Fitting a nanobody to a WYL domain-containing protein

An asparagine stands out in this site, a polar amide among strand residues that are otherwise largely hydrophobic. It belongs to a WYL domain-containing protein from Eubacteriales, whose sequence here may represent a single domain. Every structure and outcome below is a prediction, and none draws on binding measurements.

Target: MISSEIIKVLSDAIKLRKSVVLKYDRPGDNAKGERIGYPHALYVHTSTNNILFDLFQIQGDSSKPLVAGGDWRQFDVKYVTSIWIKGDIFNVQNGYN

Starting nanobody: QVQLVESGGGLVQAGGSLRLSCGASGTISSSYLVGWYRQASGKQRELVASIVLGWLTGYADSVKGRFTISRDNAKNTVYLQMNSLKPEDTAVYYCKARDVNILDAPDYWGQGTQVTVSS

Modelled complex:
Amino acid sequence: MISSEIIKVLSDAIKLRKSVVLKYDRPGDNAKGERIGYPHALYVHTSTNNILFDLFQIQGDSSKPLVAGGDWRQFDVKYVTSIWIKGDIFNVQNGYN
Amino acid sequence: QVQLVESGGGLVQAGGSLRLSCGASGTISSSYLVGWYRQASGKQRELVASIVLGWLTGYADSVKGRFTISRDNAKNTVYLQMNSLKPEDTAVYYCKARDVNILDAPDYWGQGTQVTVSS
């Protein structure tokens, strides 16, 4: 996915208050599996000019174990390799009315 | 291949306002992260404000609530509205653009416009 697409998914998820599933591949990070959480903020960090988001991560891979109920994580959009809104999984299943 | 040109600088009294413009000669889509930087004499260049996708912004703490960055896609122009100006805002202001959809995209810089705030 390209960064403009990732930003649009994050923006929609924040507005709709929906969880996301994402993969994150930052050099030096050993936690490359799926992560599940609620994105709360999306912004440009002025000290670095990087595009960041804050996720309350409730499940999935992490370089530090998550505490019960979840933890706050900050991500750089540049290193997100895939992201989707968890509700999109139900929209692709046949048989829903 | 993108050329950036800043305009709108000048001399203004403290408490006054200026609007800077960053125009582009090439096509700049909304996927370009456009930032305003400033450099005061004898200091390092610092990021002041940035915008991408026409709505996603960032501001340095020193300018929050006083400066507003915006984009007019029809005019291919990014603006910096500077209100409640202070003498410490005196600097050369530069715009920079980079396409966030291109890995290792080049940075394009303008040549700068002087802003001087008198007490």

Numbering is sequential along each chain, not by an antibody scheme. The site combines a helix (Ser3, Ser4, Ile7, Lys8, Ser11), strand residues (Leu42, Tyr43, Val44, Asn49, Ile51) and the loop residues Ile2 and Thr46. All substitutions are in the binder. Each mutant is made from and compared with the current lead, initially the starting nanobody, and its substitutions are kept only if it takes over.

Mutant 1. Ser50 to Glu changes a CDR2 residue that hydrogen-bonds to target Asn49. Predicted binding is much weaker. No reliable pose emerges, perhaps because a long, charged side chain cannot fit where the small hydroxyl sits.

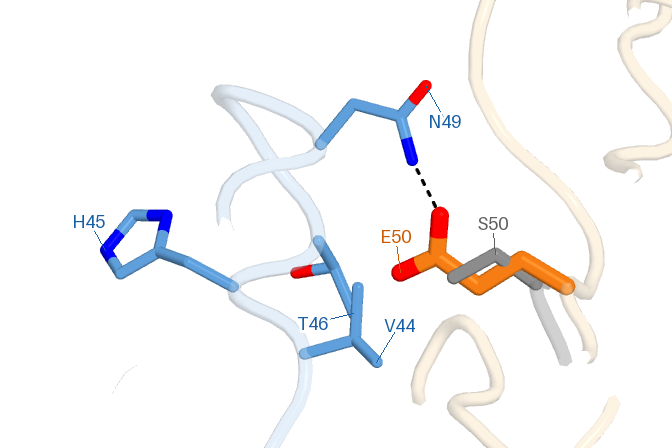
Ser50 to Glu near target Val44, His45, Thr46 and Asn49, with the old side chain gray, the new one orange and target residues blue. Throughout, dashed lines are the polar contacts of just the one model drawn; only those that persist from model to model count as bonds in the text.

Mutant 2. Leu56 to Met and Gly58 to Gln in CDR2 accompany Leu103 to Gln in CDR3. On the target, Leu56 rests against Leu42 and Tyr43, Gly58 grazes Val44 and Thr46, and Leu103 brushes Lys78. The mutant underperforms in silico. Met56 keeps leucine's partners, Gln58 hydrogen-bonds to the Val44 backbone, and Gln103 makes no lasting contact. Binder Leu33, Leu47 and Ser50 all lose target Asn49, a plausible cost that cannot be assigned to one substitution.

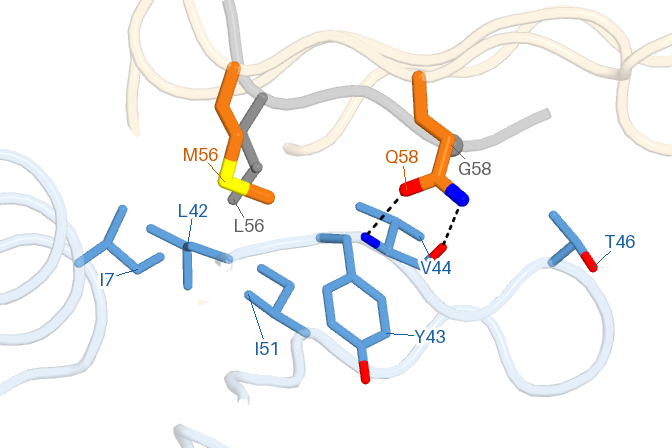
Leu56 to Met and Gly58 to Gln, with target Leu42, Tyr43, Val44 and Thr46.

Mutant 3. Ser50 to Thr adds a methyl group to the residue bonded to target Asn49. The substitution is predicted to be harmful. Thr50 leans on target Val44 instead of making that bond, and framework Leu47 also leaves Asn49. Even one branch seems to displace the hydroxyl.

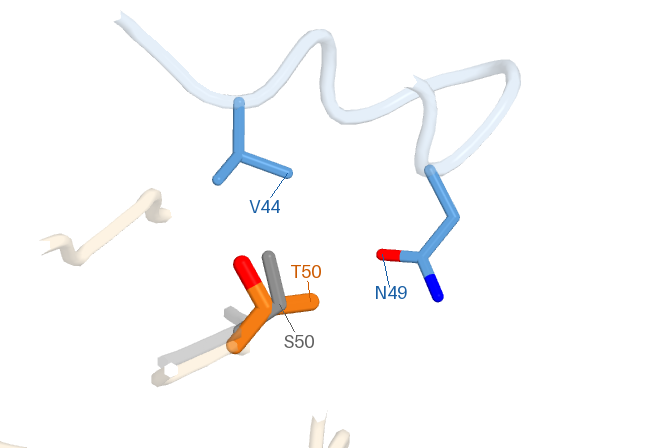
Ser50 to Thr beside target Val44 and Asn49.

Mutant 4. Gly58 to Pro puts a rigid ring where the binder skims target Val44 and Thr46. Predicted binding is weaker. Pro58 meets target Tyr43, but binder Leu47 and Ser50 lose Asn49, and Trp55 loses target Ile7. Despite new packing elsewhere, the ring probably shifts the binder unfavorably.

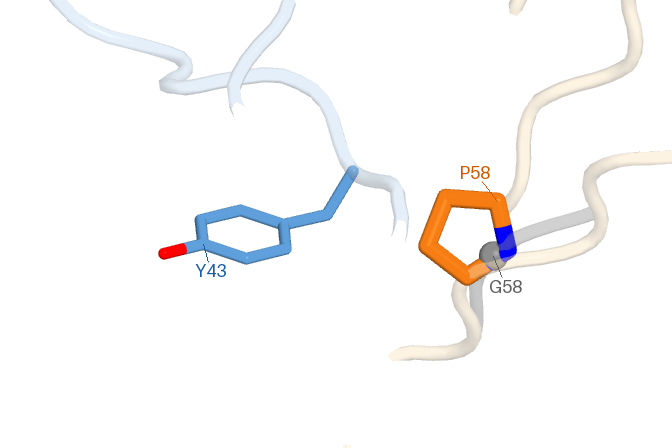
Gly58 to Pro near target Tyr43, with the old binder overlaid on the new pose.

Mutant 5. Leu53 to Gly removes a CDR2 side chain that lies against Ile7 of the target helix. This mutant underperforms in silico. Gly53 has no stable contact, suggesting that hydrophobic cover of Ile7 matters.

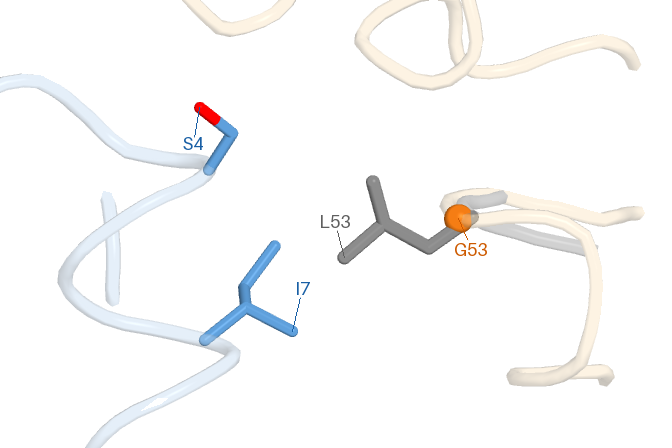
Leu53 to Gly opposite target Ser4 and Ile7.

Mutant 6. Leu53 to Met offers target Ile7 a longer, unbranched partner. Predicted binding is stronger, and the mutant becomes the current lead. Met53 touches both Ser4 and Ile7 of the target; its flexibility may let it settle more closely along the helix.

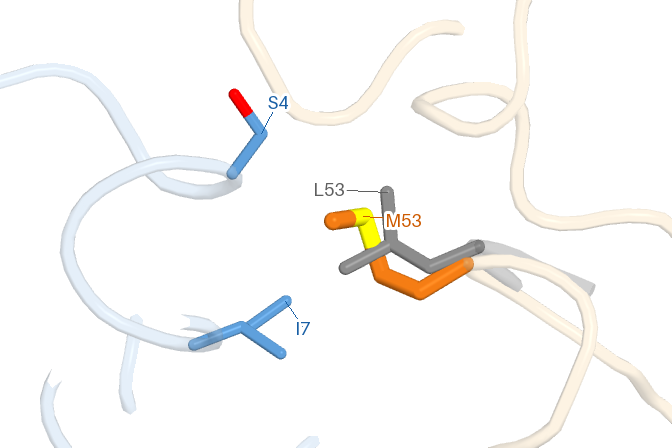
Leu53 to Met opposite target Ser4 and Ile7.

Mutant 7. Met53 to Leu comes with Gly54 to Asp in CDR2 and Asp99 to Asn in CDR3. Of the old residues, only Met53 steadily touches the target, at Ser4 and Ile7. The combination is predicted to be harmful. Leu53 reaches both partners here, Asp54 and Asn99 stay out of contact, and binder Leu56 loses target Tyr43. Giving up methionine may contribute, but the contacts offer no clear explanation.

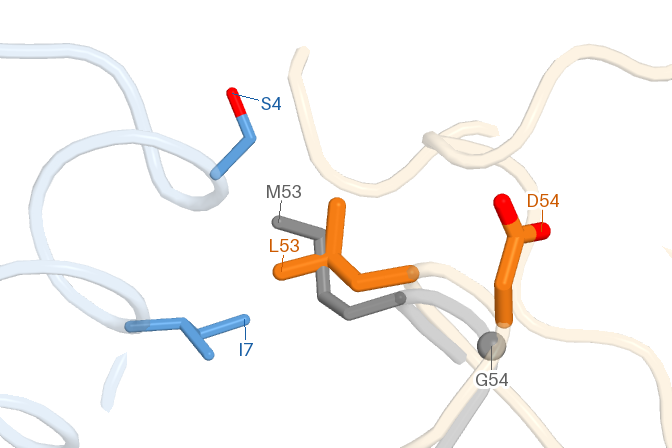
Met53 to Leu and Gly54 to Asp, with target Ser4 and Ile7.

Mutant 8. Gly58 to Phe introduces an aromatic ring where glycine only just reaches target Val44 and Thr46. In silico, it underperforms by a wide margin. Phe58 covers target Leu42, Tyr43 and Val44, yet binder Leu47 and Ser50 lose Asn49, and Leu56 loses Tyr43. As with proline, added bulk appears to pry neighbors from their partners.

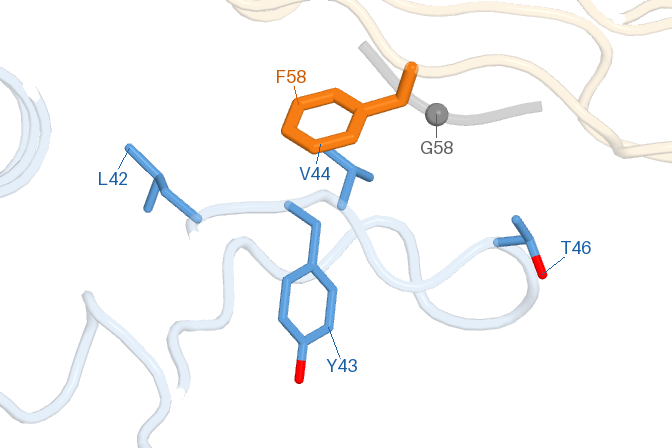
Gly58 to Phe with target Leu42, Tyr43, Val44 and Thr46.

Mutant 9. Ser50 to Tyr joins Val100 to Thr and Asn101 to Tyr in CDR3. Ser50 touches target Val44 and bonds to Asn49. Val100 meets target Ser3, while Asn101 lies against target Ile2 and hydrogen-bonds to Ser3 and Ser4. Predicted binding is far weaker. The binder has no dependable placement; either tyrosine could crowd a polar contact, but the substitutions are not separated.

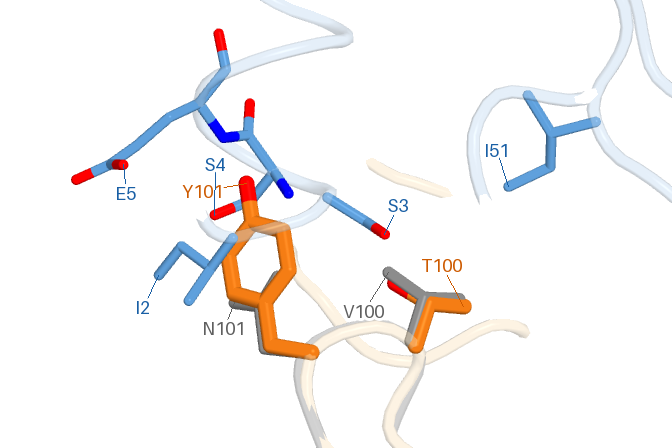
Asn101 to Tyr and Val100 to Thr, overlaid on the earlier pose, with target Ile2, Ser3, Ser4 and Ile51.

Mutant 10. Tyr59 to Phe deletes the hydroxyl of a CDR2 residue in marginal contact with target Thr46. The change is predicted to be harmless but no real gain, so the current lead stands. Phe59 hydrogen-bonds to Thr46 through its own backbone, and the hydroxyl appears dispensable.

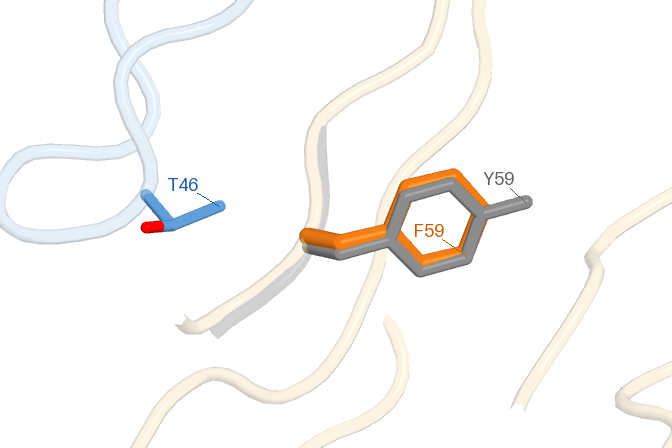
Tyr59 to Phe near target Thr46.

Mutant 11. Lys96 to Glu reverses a CDR3 charge at the fringe of target Asn49. This is predicted to be very harmful. No convincing pose is found, which so faint a contact does not explain. The lysine might support the binder's own loop.

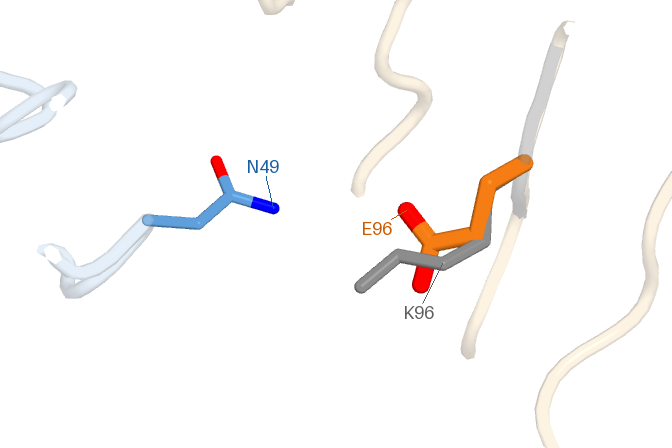
Lys96 to Glu near target Asn49, overlaid on the earlier pose.

Mutant 12. Leu33 to Gln places an amide in CDR1, where leucine presses on target Asn49. The mutant outperforms the current lead in silico and replaces it. Gln33 hydrogen-bonds to the backbone and side chain of Asn49 and packs against target Ile51. It likely satisfies polar groups that leucine can only cover.

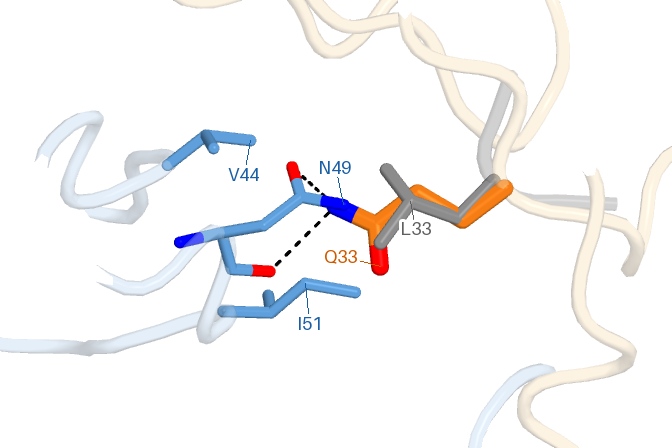
Leu33 to Gln with target Val44, Asn49 and Ile51.

Mutant 13. Ser50 to His exchanges the hydroxyl bonded to target Asn49 for an imidazole ring. Predicted binding is much weaker. The pose becomes uncertain. Although histidine can hydrogen-bond, this position apparently has room for little more than serine.

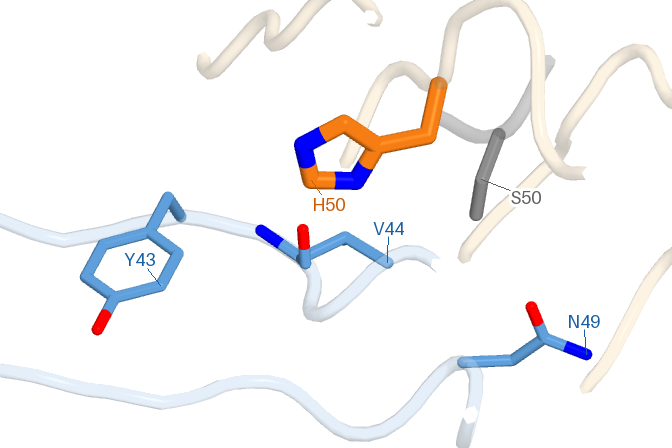
Ser50 to His near target Tyr43, Val44 and Asn49.

Mutant 14. Leu56 to Phe enlarges the side chain on target Leu42 and Tyr43. The mutant underperforms badly in silico. Phe56 additionally reaches target Val44 and Ile51, but binder Ser50 loses its Asn49 bond, binder Val52 leaves Ile51, and binder Arg98 approaches the like-charged target Lys78. The ring probably wedges the interface out of alignment.

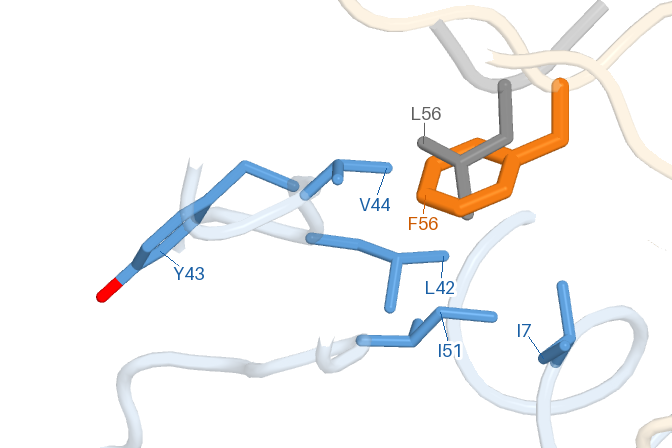
Leu56 to Phe among target Leu42, Tyr43, Val44 and Ile51.

Mutant 15. Gln33 to Ile, Gly58 to Ile and Lys96 to Glu are combined. Gln33 bonds to target Asn49 and touches Ile51, while Gly58 lightly contacts target Val44 and Thr46, and Lys96 grazes Asn49. Predicted binding is far weaker. No credible pose results. Glu96 has this effect alone, so little can be inferred about the isoleucines.

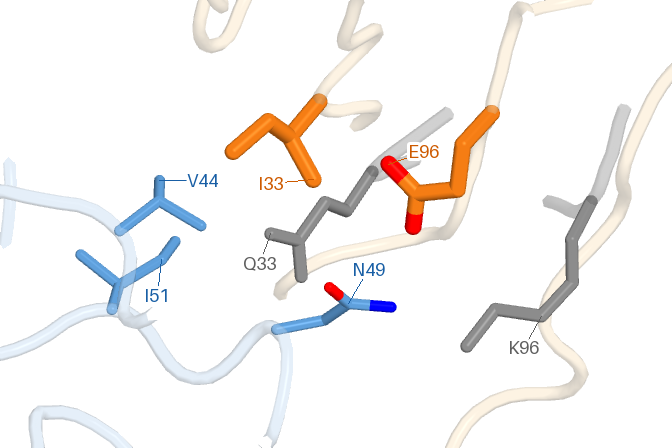
Gln33 to Ile and Lys96 to Glu, with target Val44, Asn49 and Ile51.

Mutant 16. Gln33 to Leu and Met53 to Leu accompany Gly58 to Phe. The old residues meet the target at Asn49 and Ile51, at Ser4 and Ile7, and faintly at Val44 and Thr46, respectively. The set is predicted to be strongly harmful. Leu33 retains only Ile51, Leu53 only Ile7, and Phe58 spreads over target Leu42, Tyr43 and Val44. Binder Arg98 gains a bond to the Asn49 backbone, but Leu47 and Ser50 lose Asn49. Each new residue is disfavored in an earlier single comparison, so all may contribute.

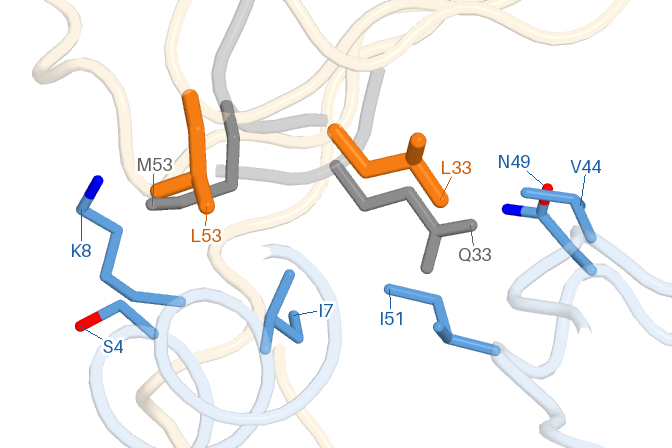
Gln33 to Leu and Met53 to Leu, with target Ser4, Ile7, Asn49 and Ile51.

Mutant 17. Val100 to Ile, Asn101 to Asp and Leu103 to Lys alter CDR3. On the target, Val100 engages Ser3, Asn101 touches Ile2 and bonds to Ser3 and Ser4, and Leu103 rests on Lys78. Predicted binding is stronger, making this the current lead. Ile100 keeps its backbone bond to Ser3 and extends to target Ile51. Asp101 preserves asparagine's contacts and packs against Ser4, while Lys103 has no steady partner. A carboxylate may suit the exposed backbone amides at the start of the helix, though no substitution can be credited individually.

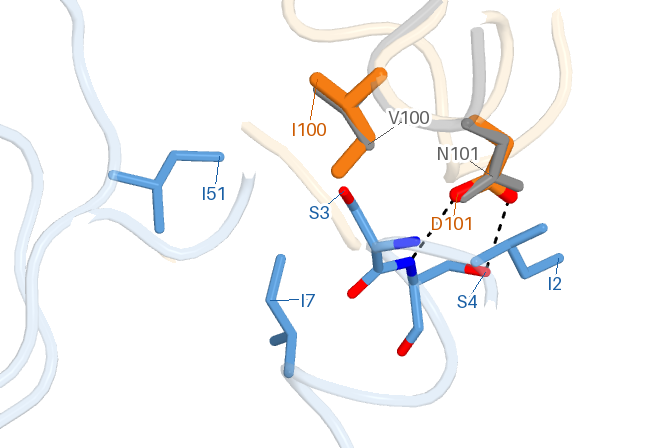
Asn101 to Asp and Val100 to Ile, with target Ile2, Ser3, Ser4 and Ile51.

Mutant 17 is the best design overall, carrying Gln33, Met53, Ile100, Asp101 and Lys103. It far outperforms the starting nanobody in silico, and its interface is modelled with confidence.

Final nanobody: QVQLVESGGGLVQAGGSLRLSCGASGTISSSYQVGWYRQASGKQRELVASIVMGWLTGYADSVKGRFTISRDNAKNTVYLQMNSLKPEDTAVYYCKARDIDIKDAPDYWGQGTQVTVSS

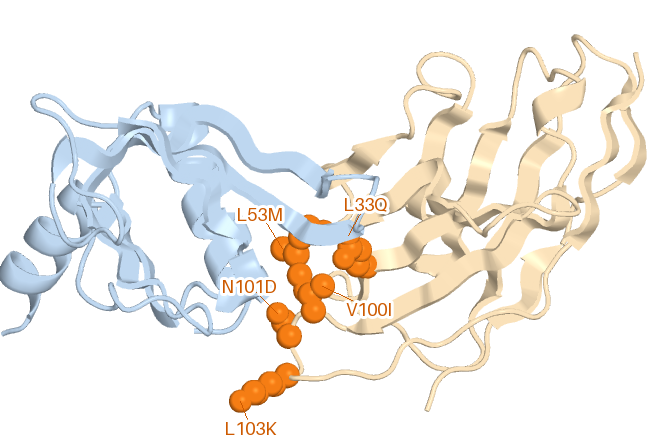
The final complex, with the target pale blue, the binder pale orange and side chains that differ from the start as orange spheres.

The predictions favor a binder that meets target Asn49 with well-fitted polar groups: an amide at position 33 and a small serine at 50, flanked by Leu47. Along the target helix, they favor flexible, hydrophobic Met53 over Ser4 and Ile7, with Trp55 retained on Ile7 and Ser11. Binder Leu56 covers target Leu42 and Tyr43, and Val52 covers target Ile51. At the start of the helix, aliphatic Ile100 and the hydrogen-bond acceptor Asp101 are favored as part of a set with Lys103.

The predictions argue against enlarging binder Ser50 or Gly58, placing phenylalanine at 56, stripping the side chain from 53, or turning Lys96 acidic. Extra packing on the target strands is repeatedly a poor trade when it costs the Ser50 hydrogen bond to target Asn49.